Substitutions in an antibody Fv against a DUF2116 family Zn-ribbon domain-containing protein

The target is a DUF2116 family Zn-ribbon domain-containing protein: MSTEERTCLECDTPLRGRMDQKFCSDQCRNSYHNRMNSDANKLMRNINNALRKNRRILAELNPDGKARVRRDVLARKGFNFNYYTNIYQTKSGTTYYFCYDQGYIISDEKYFTLVKKEEYID

The starting Fv, numbered sequentially along each chain, is: VH: EVQLVESGPALVKPTQTLTLTCSFSGFSLSTSLYQDSWIRQPPGKALEWLALILDNQGKIYITYSSSLKTRLTISKDTSKSQVVLTMTNMDPVDTATYYCARAVLFDDDDDGALALWGRGTLVTVSS VL: QPVLTQPPSASGTPGQRVTISCSGSSSKIAIPDLSWYQQVPGTAPKLLIYGGTKRPSGVPDRFSGSKSATSASLAISGLQSEDEADYYCAADSTVDDEAYVFGGGTKLTVL

Structure prediction before any mutation:
Amino acid sequence: MSTEERTCLECDTPLRGRMDQKFCSDQCRNSYHNRMNSDANKLMRNINNALRKNRRILAELNPDGKARVRRDVLARKGFNFNYYTNIYQTKSGTTYYFCYDQGYIISDEKYFTLVKKEEYID
Amino acid sequence: EVQLVESGPALVKPTQTLTLTCSFSGFSLSTSLYQDSWIRQPPGKALEWLALILDNQGKIYITYSSSLKTRLTISKDTSKSQVVLTMTNMDPVDTATYYCARAVLFDDDDDGALALWGRGTLVTVSS
Amino acid sequence: QPVLTQPPSASGTPGQRVTISCSGSSSKIAIPDLSWYQQVPGTAPKLLIYGGTKRPSGVPDRFSGSKSATSASLAISGLQSEDEADYYCAADSTVDDEAYVFGGGTKLTVL
């Protein structure tokens, strides 16, 4: 173990207790975790909002489960091309991108093919 | 508050090229996306959409009215907060009030509707 | 090619309900993105309805929109003299190269 002075993660007050002690008080421990949880929750909310918006846009443009849509239509609706939840690559090299249950294939530089995730998980 | 002002010549001769500038000023709520359009309206007639330009995550998307696309060029100068429309080979039938308009894309209200409009500028094409 | 058809005129008396229709010439109408604009003579258009049915802040609730697969309507209840204006529907095309199509406009007269 280090001979370095251990300090509270929240207030930097020197610690004198057990070596696994990270906070000088319950108040500091609660403040630290509340602050970290708030920042992490904001990041996750921002990403989830972008993914929900992407999903909504795909669903609106693809009510019937398969549609061919211009890339610029997605862009005009505010689609965020940087965010998806997962991808699936076929043996033939086709990449499917999914925002939850709504997906797309980049067909060419101008068009996307929109698809719905169905009971294929089985 | 965001304001839009169109500027350009009031009179253009047939065959000349029209250049219109839309200048944006003010502050808006934090949003990452703006979609800017040009629309015209001949006297006593309907609105006609001409072109739009959008910057979505660093990529520029441009769409022109299909009937006018060979005559139109739209560009954006972010350093000057301006959008410019150029229309070539003007004809008296192109006499109209020209508007710029902006769609502001919010999370749940982002359907591309033109929420902000300039006051318009009348362009007359005659010899 | 895509065409949004509106009646060229409509009229009503103060207090009445007036409906202005907007219909497409084909199945290419992008109804989810349909919007309505009011234009008082000599002024720029103003957004009244977006997404077919939603009102932006500052638009009175006597303005309402409805939609179906190929058509939409703007309703003005409790008609007032200040509602005398031109009204335009517009839609974003999802399959053509064009981004917007405006209807021909409806001139509303308040008698």

Nothing here is measured in a laboratory; every structure and outcome is a computed prediction.

1. The first design carries H:Y61L+L:D96N (H: and L: mark the binder's heavy and light chains, and target residues take no prefix). In the starting Fv, the first incumbent, H:Y61 of CDR-H2 hydrogen-bonds to R71 and rests against R71, D72 and A75, while the backbone of L:D96 in CDR-L3 bonds to R70. The design is predicted to underperform the incumbent in binding the target. It yields no reliable structure. Leucine may cover this helical patch less well than a ring, but the two substitutions cannot be judged separately.

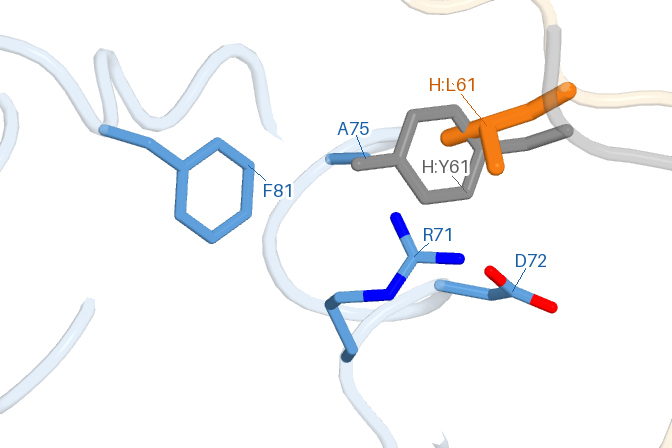
H:Y61L beside R71, D72, A75 and F81, with the old side chain gray, the new one orange and target residues blue. Throughout, dashed lines are the polar contacts of just the one model drawn; the description keeps to bonds found in a majority of the models.

2. H:A103E+H:L105F alters CDR-H3, where H:A103 has no steady target contact and H:L105 only grazes K53 and the stretch from A75 to G78. With this pair installed, the Fv is expected to prove an inferior binder. Its placement is uncertain, so contacts cannot show whether the added charge or the added bulk is responsible.

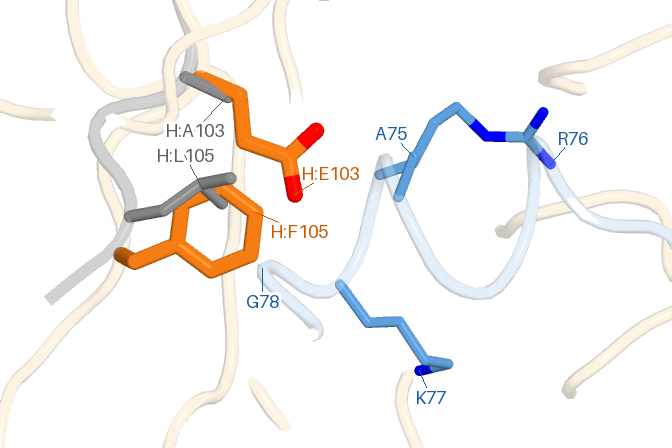
H:A103E+H:L105F laid onto the incumbent's pose, with A75, R76, K77 and G78.

3. H:K59W+L:E98D replaces a CDR-H2 lysine lying near the like-charged R71 and shortens a CDR-L3 glutamate that brushes R70. Following these substitutions, the Fv is predicted to bind less tightly. No dependable pose emerges. Any relief of charge repulsion is apparently outweighed, perhaps by the size of tryptophan or the shorter reach of aspartate.

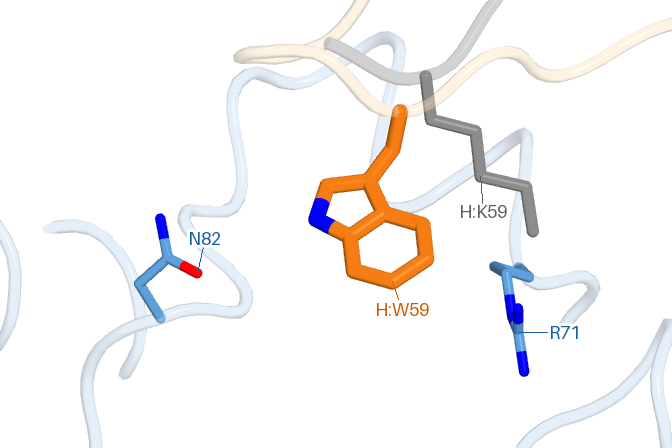
H:K59W with target residues R71 and N82.

4. L:A99N changes a CDR-L3 alanine that lies against R76. By prediction, it probably impairs binding. The new contacts are unresolved, but the loss belongs to this substitution alone, suggesting that a larger, polar side chain fits poorly on this side of the arginine.

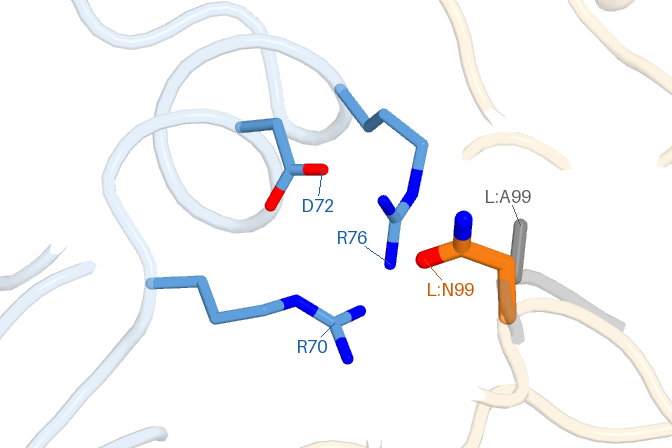
L:A99N laid onto the incumbent's pose, with R70, D72 and R76.

5. H:Y61D+L:D97G replaces the tyrosine covering R71, D72 and A75, together with a CDR-L3 aspartate that forms a salt bridge with K110. The modelled Fv should bind less avidly than the incumbent. It cannot be placed with confidence. An acid near R71 may be poor compensation for the ring's packing surface, and glycine has no charge to offer K110.

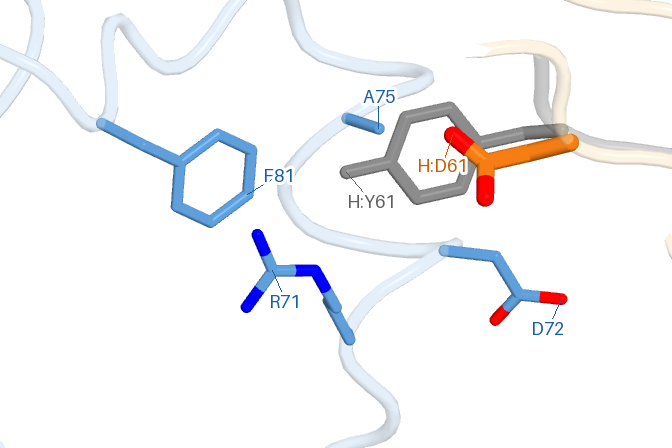
H:Y61D laid onto the incumbent's pose, with R71, D72, A75 and F81.

6. H:Y61W+L:A99D enlarges the ring beside R71 and puts an acid in place of the alanine touching R76. Carrying both, the computed complex appears less stable than the incumbent's. Its geometry is uncertain. Aspartate could in principle pair with arginine, but it is about the size of the asparagine in design 4 and may meet the same lack of room; the tryptophan may also fit badly.

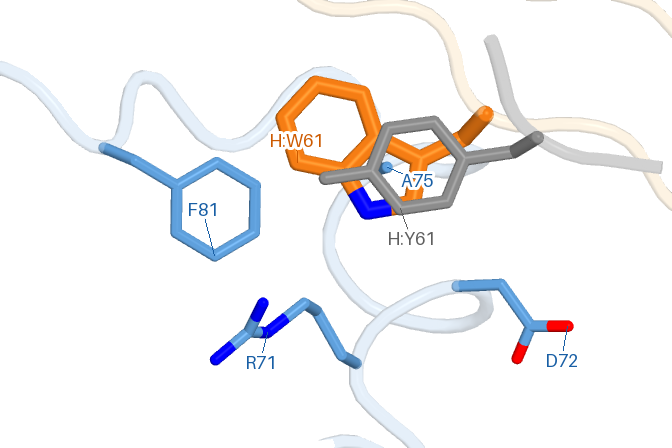
H:Y61W with target residues R71, D72, A75 and F81.

7. H:F106L+L:D97E changes a CDR-H3 residue whose backbone hydrogen-bonds to K53 and lengthens the acid paired with K110. This design is predicted to underperform the incumbent, which is still the starting Fv. No trustworthy structure explains why. Both substitutions conserve chemical class, so side-chain shape or length may matter in at least one of these loops.

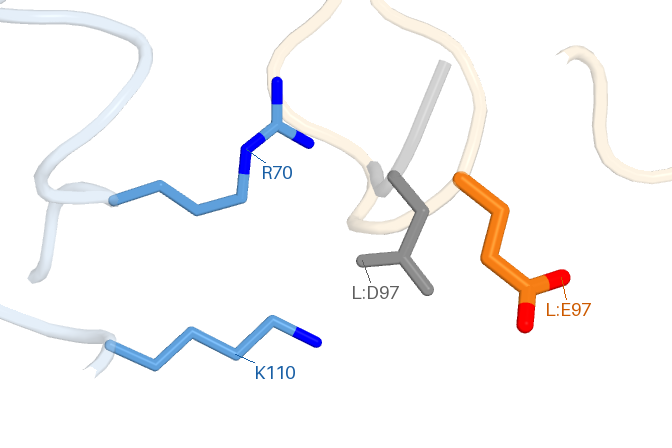
L:D97E laid onto the incumbent's pose, with R70 and K110.

8. H:N56Y+H:G112Y introduces tyrosines into CDR-H2 and CDR-H3. H:N56 touches A75 and hydrogen-bonds to the backbone of A75 and F79, whereas H:G112 makes no lasting contact. With the tyrosines installed, the Fv is expected to prove a superior binder, and it becomes the incumbent. H:Y56 lies against A75, G78, F79 and F81 and bonds to the backbone of G78 and F79, while H:Y112 leans on R76. Hydrogen bonds also appear from H:Q35 to the R76 backbone and from H:Q57 to N80 and the F81 backbone. The rings plausibly fill space around the end of the target helix and the loop that follows, though the credit is joint.

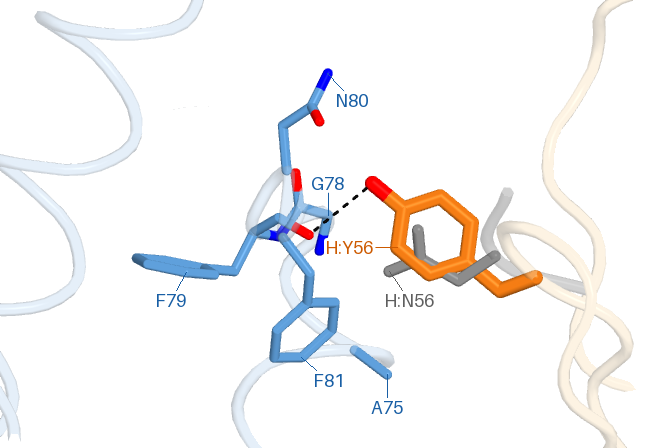
H:N56Y with A75 and the target loop from G78 to F81.

9. H:Y56T puts a small, branched alcohol in place of the ring spanning A75, G78, F79 and F81. Following this substitution, the Fv is predicted to bind less tightly than the incumbent. H:T56 keeps no steady contact, and H:Q57 loses its hydrogen bond to N80 while gaining one to the F79 backbone. This isolated change supports a real contribution from H:Y56: threonine has a hydroxyl too, but apparently lacks the necessary reach and surface.

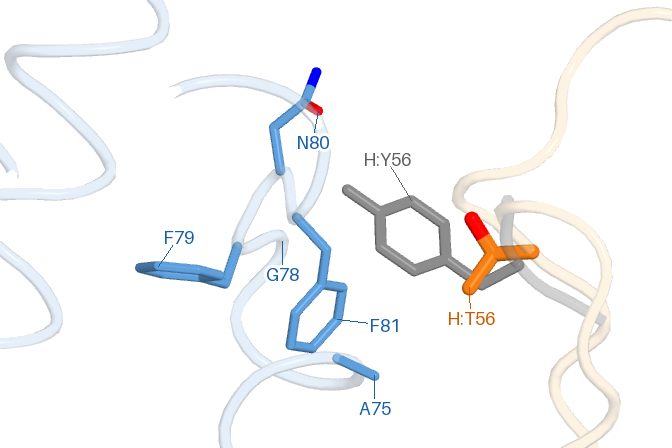
H:Y56T with target residues A75, G78, F79, N80 and F81.

10. H:D110S+H:Y112F lies within CDR-H3. In the incumbent, H:D110 pairs with R56, touches I57 and sits near the like-charged E60, while H:Y112 rests on R76. The pair probably makes little difference to predicted binding, and the incumbent stays. H:S110 still touches I57, H:F112 contacts R76 and K77, and the L:A99 backbone gains a hydrogen bond to R76. Losing the salt bridge may be offset by losing the repulsion, and the ring at H:112 may suffice without its hydroxyl, although opposing effects of the two substitutions could also cancel.

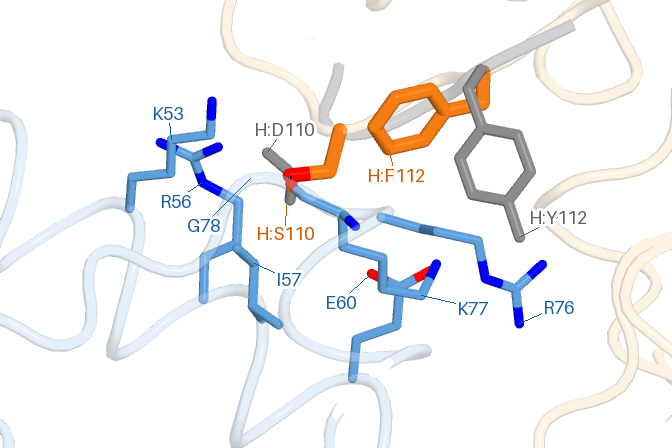
H:D110S+H:Y112F with target residues including R56, I57, E60, R76 and K77.

11. L:E98T removes the charge from a CDR-L3 residue in only marginal contact with R70. The modelled Fv should bind more avidly than the incumbent, and the substitution is carried forward. L:T98 has no steady target contact, so contacts do not explain the gain. Possibly the loop settles more easily with less negative charge next to L:D96 and L:D97.

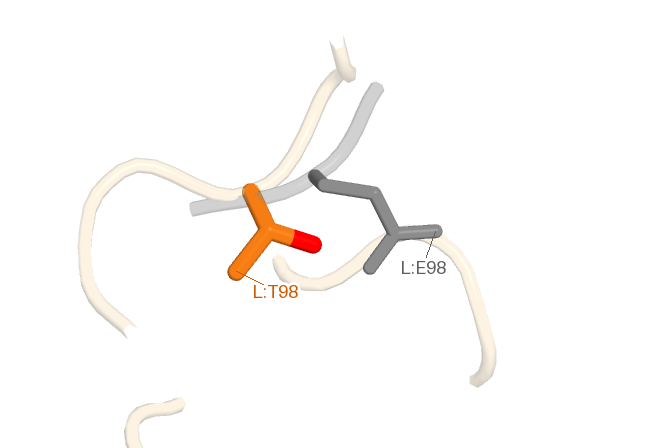
L:E98T, with no target residue near enough to be drawn.

12. H:Y61A+L:S93D truncates the tyrosine that bonds to R71 and covers D72 and A75, and places an acid at a CDR-L3 serine that now only skims V73 and R76. Carrying these substitutions, the computed complex appears far less stable than the incumbent's. No reliable pose is found. Loss of the ring's packing is a plausible cause, as is another charge in an already acidic loop.

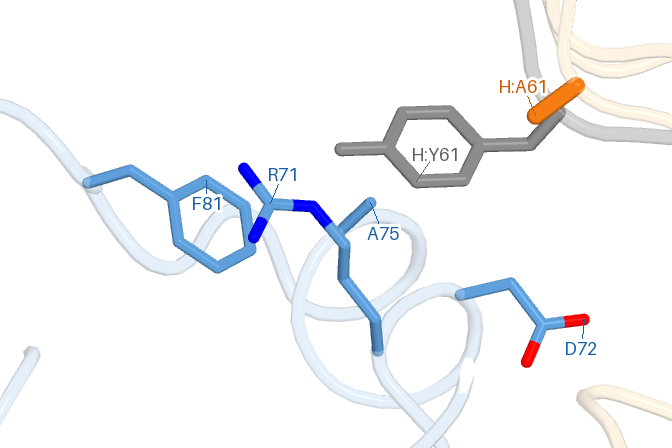
H:Y61A laid onto the incumbent's pose, with R71, D72, A75 and F81.

13. H:Q57G+H:Y112G removes two side chains. H:Q57 of CDR-H2 hydrogen-bonds to N80 and the F81 backbone, while H:Y112 now bonds to R76 and lies against R76 and K77. This design is predicted to underperform the incumbent by a wide margin. Its binding geometry is unresolved. Glycine gives up side-chain contacts and may loosen both loops, but the share of each substitution is unknown.

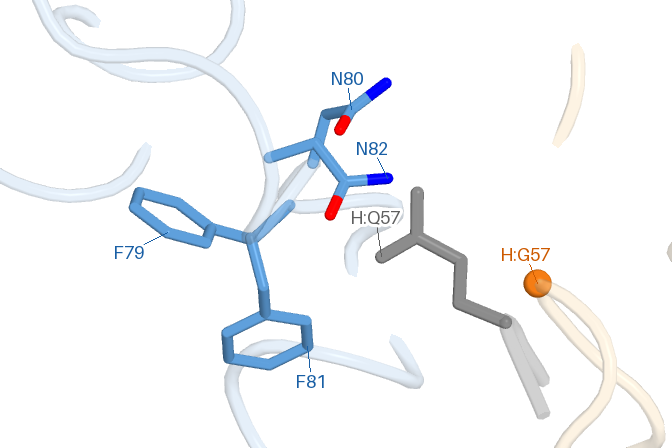
H:Q57G with the target loop from F79 to N82.

14. H:Q35S+H:A103E shortens a CDR-H1 glutamine that touches R76 and bonds to its backbone, and puts an acid at a CDR-H3 alanine with no steady contact. With both installed, the Fv is expected to prove a superior binder, and it takes over as incumbent. H:E103 forms a salt bridge with R76, while H:S35 falls out of steady contact. L:D97 gains packing against K110, and hydrogen bonds are lost between H:T63 and D72, H:Y112 and R76, and the backbones of L:T94 and R70. The new ion pair plausibly outweighs these losses. H:A103E also appears in the unsuccessful design 2, so context seems to matter: serine may make room for the glutamate here, or H:L105F may be the liability there.

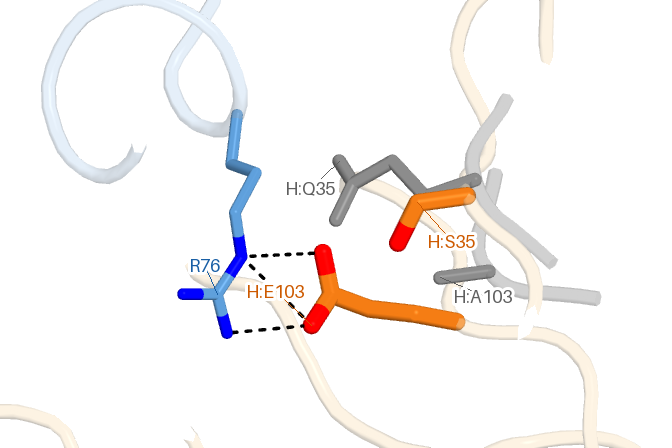
H:Q35S+H:A103E with target residue R76.

15. H:Y61F removes the hydroxyl from a ring that, in this incumbent, rests against R71, D72 and A75 without a hydrogen bond. Following this substitution, the Fv is predicted to bind about as tightly as the incumbent, which is retained. H:F61 keeps those contacts and also reaches F81; H:T63 regains its bond to D72, and L:D97 loses its packing against K110. The ring, more than its hydroxyl, seems to be what this site uses.

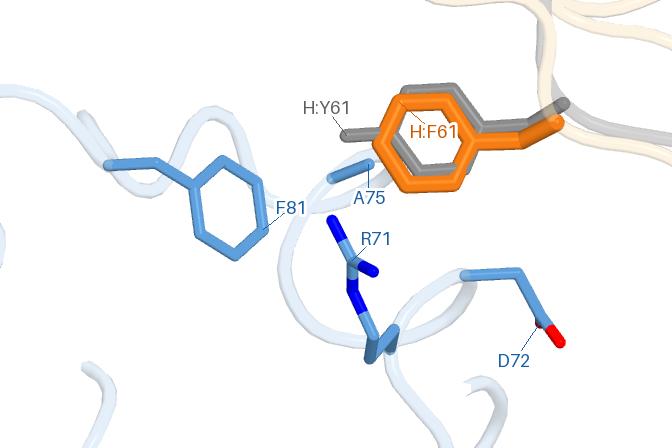
H:Y61F with target residues R71, D72, A75 and F81.

The best overall is design 14, which carries H:Q35S+H:N56Y+H:A103E+H:G112Y+L:E98T. It is predicted to bind far better than the starting Fv, and its interface is modelled with moderate confidence.

Its sequence is: VH: EVQLVESGPALVKPTQTLTLTCSFSGFSLSTSLYSDSWIRQPPGKALEWLALILDYQGKIYITYSSSLKTRLTISKDTSKSQVVLTMTNMDPVDTATYYCAREVLFDDDDDYALALWGRGTLVTVSS VL: QPVLTQPPSASGTPGQRVTISCSGSSSKIAIPDLSWYQQVPGTAPKLLIYGGTKRPSGVPDRFSGSKSATSASLAISGLQSEDEADYYCAADSTVDDTAYVFGGGTKLTVL

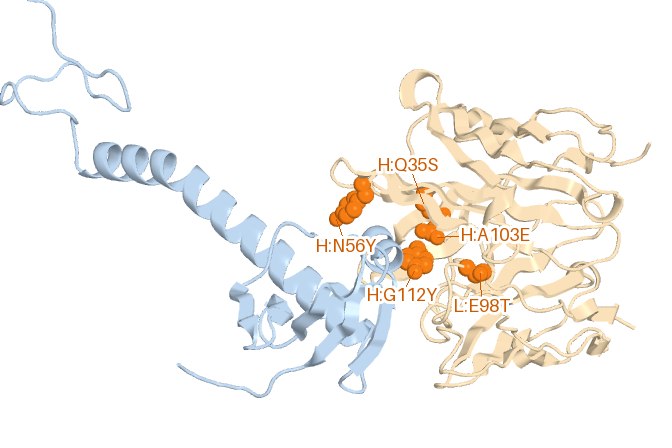
The whole final complex, with the target pale blue, the binder pale orange and the side chains that differ from the start as orange spheres.

The predictions favor a binder that surrounds R76 with both packing surface and negative charge. H:L33, H:L52, H:L54 and an aromatic ring at H:112 supply the packing, while H:E103 and L:D92 form salt bridges. Other acids meet the neighboring basic residues: L:D92 also pairs with R70, L:D33 with K77 and L:D97 with K110. The pairing of H:D110 with R56, close to E60, appears more dispensable.

Along the target's R71 to F81 stretch, the predictions favor tyrosine at H:56, a hydrogen-bonding glutamine at H:57, and tyrosine or phenylalanine at H:61. They disfavor threonine at H:56 and glycines at H:57 and H:112 together. Leucine, aspartate, tryptophan and alanine at H:61 also warrant caution, although each is tested only alongside another substitution. In CDR-L3 the preference is for a small alanine at L:99 and neutral threonine over glutamate at L:98, and both designs that add an acid to this loop fare worse. Basic as this target surface is, negative charge seems to help where it has room and a partner within reach.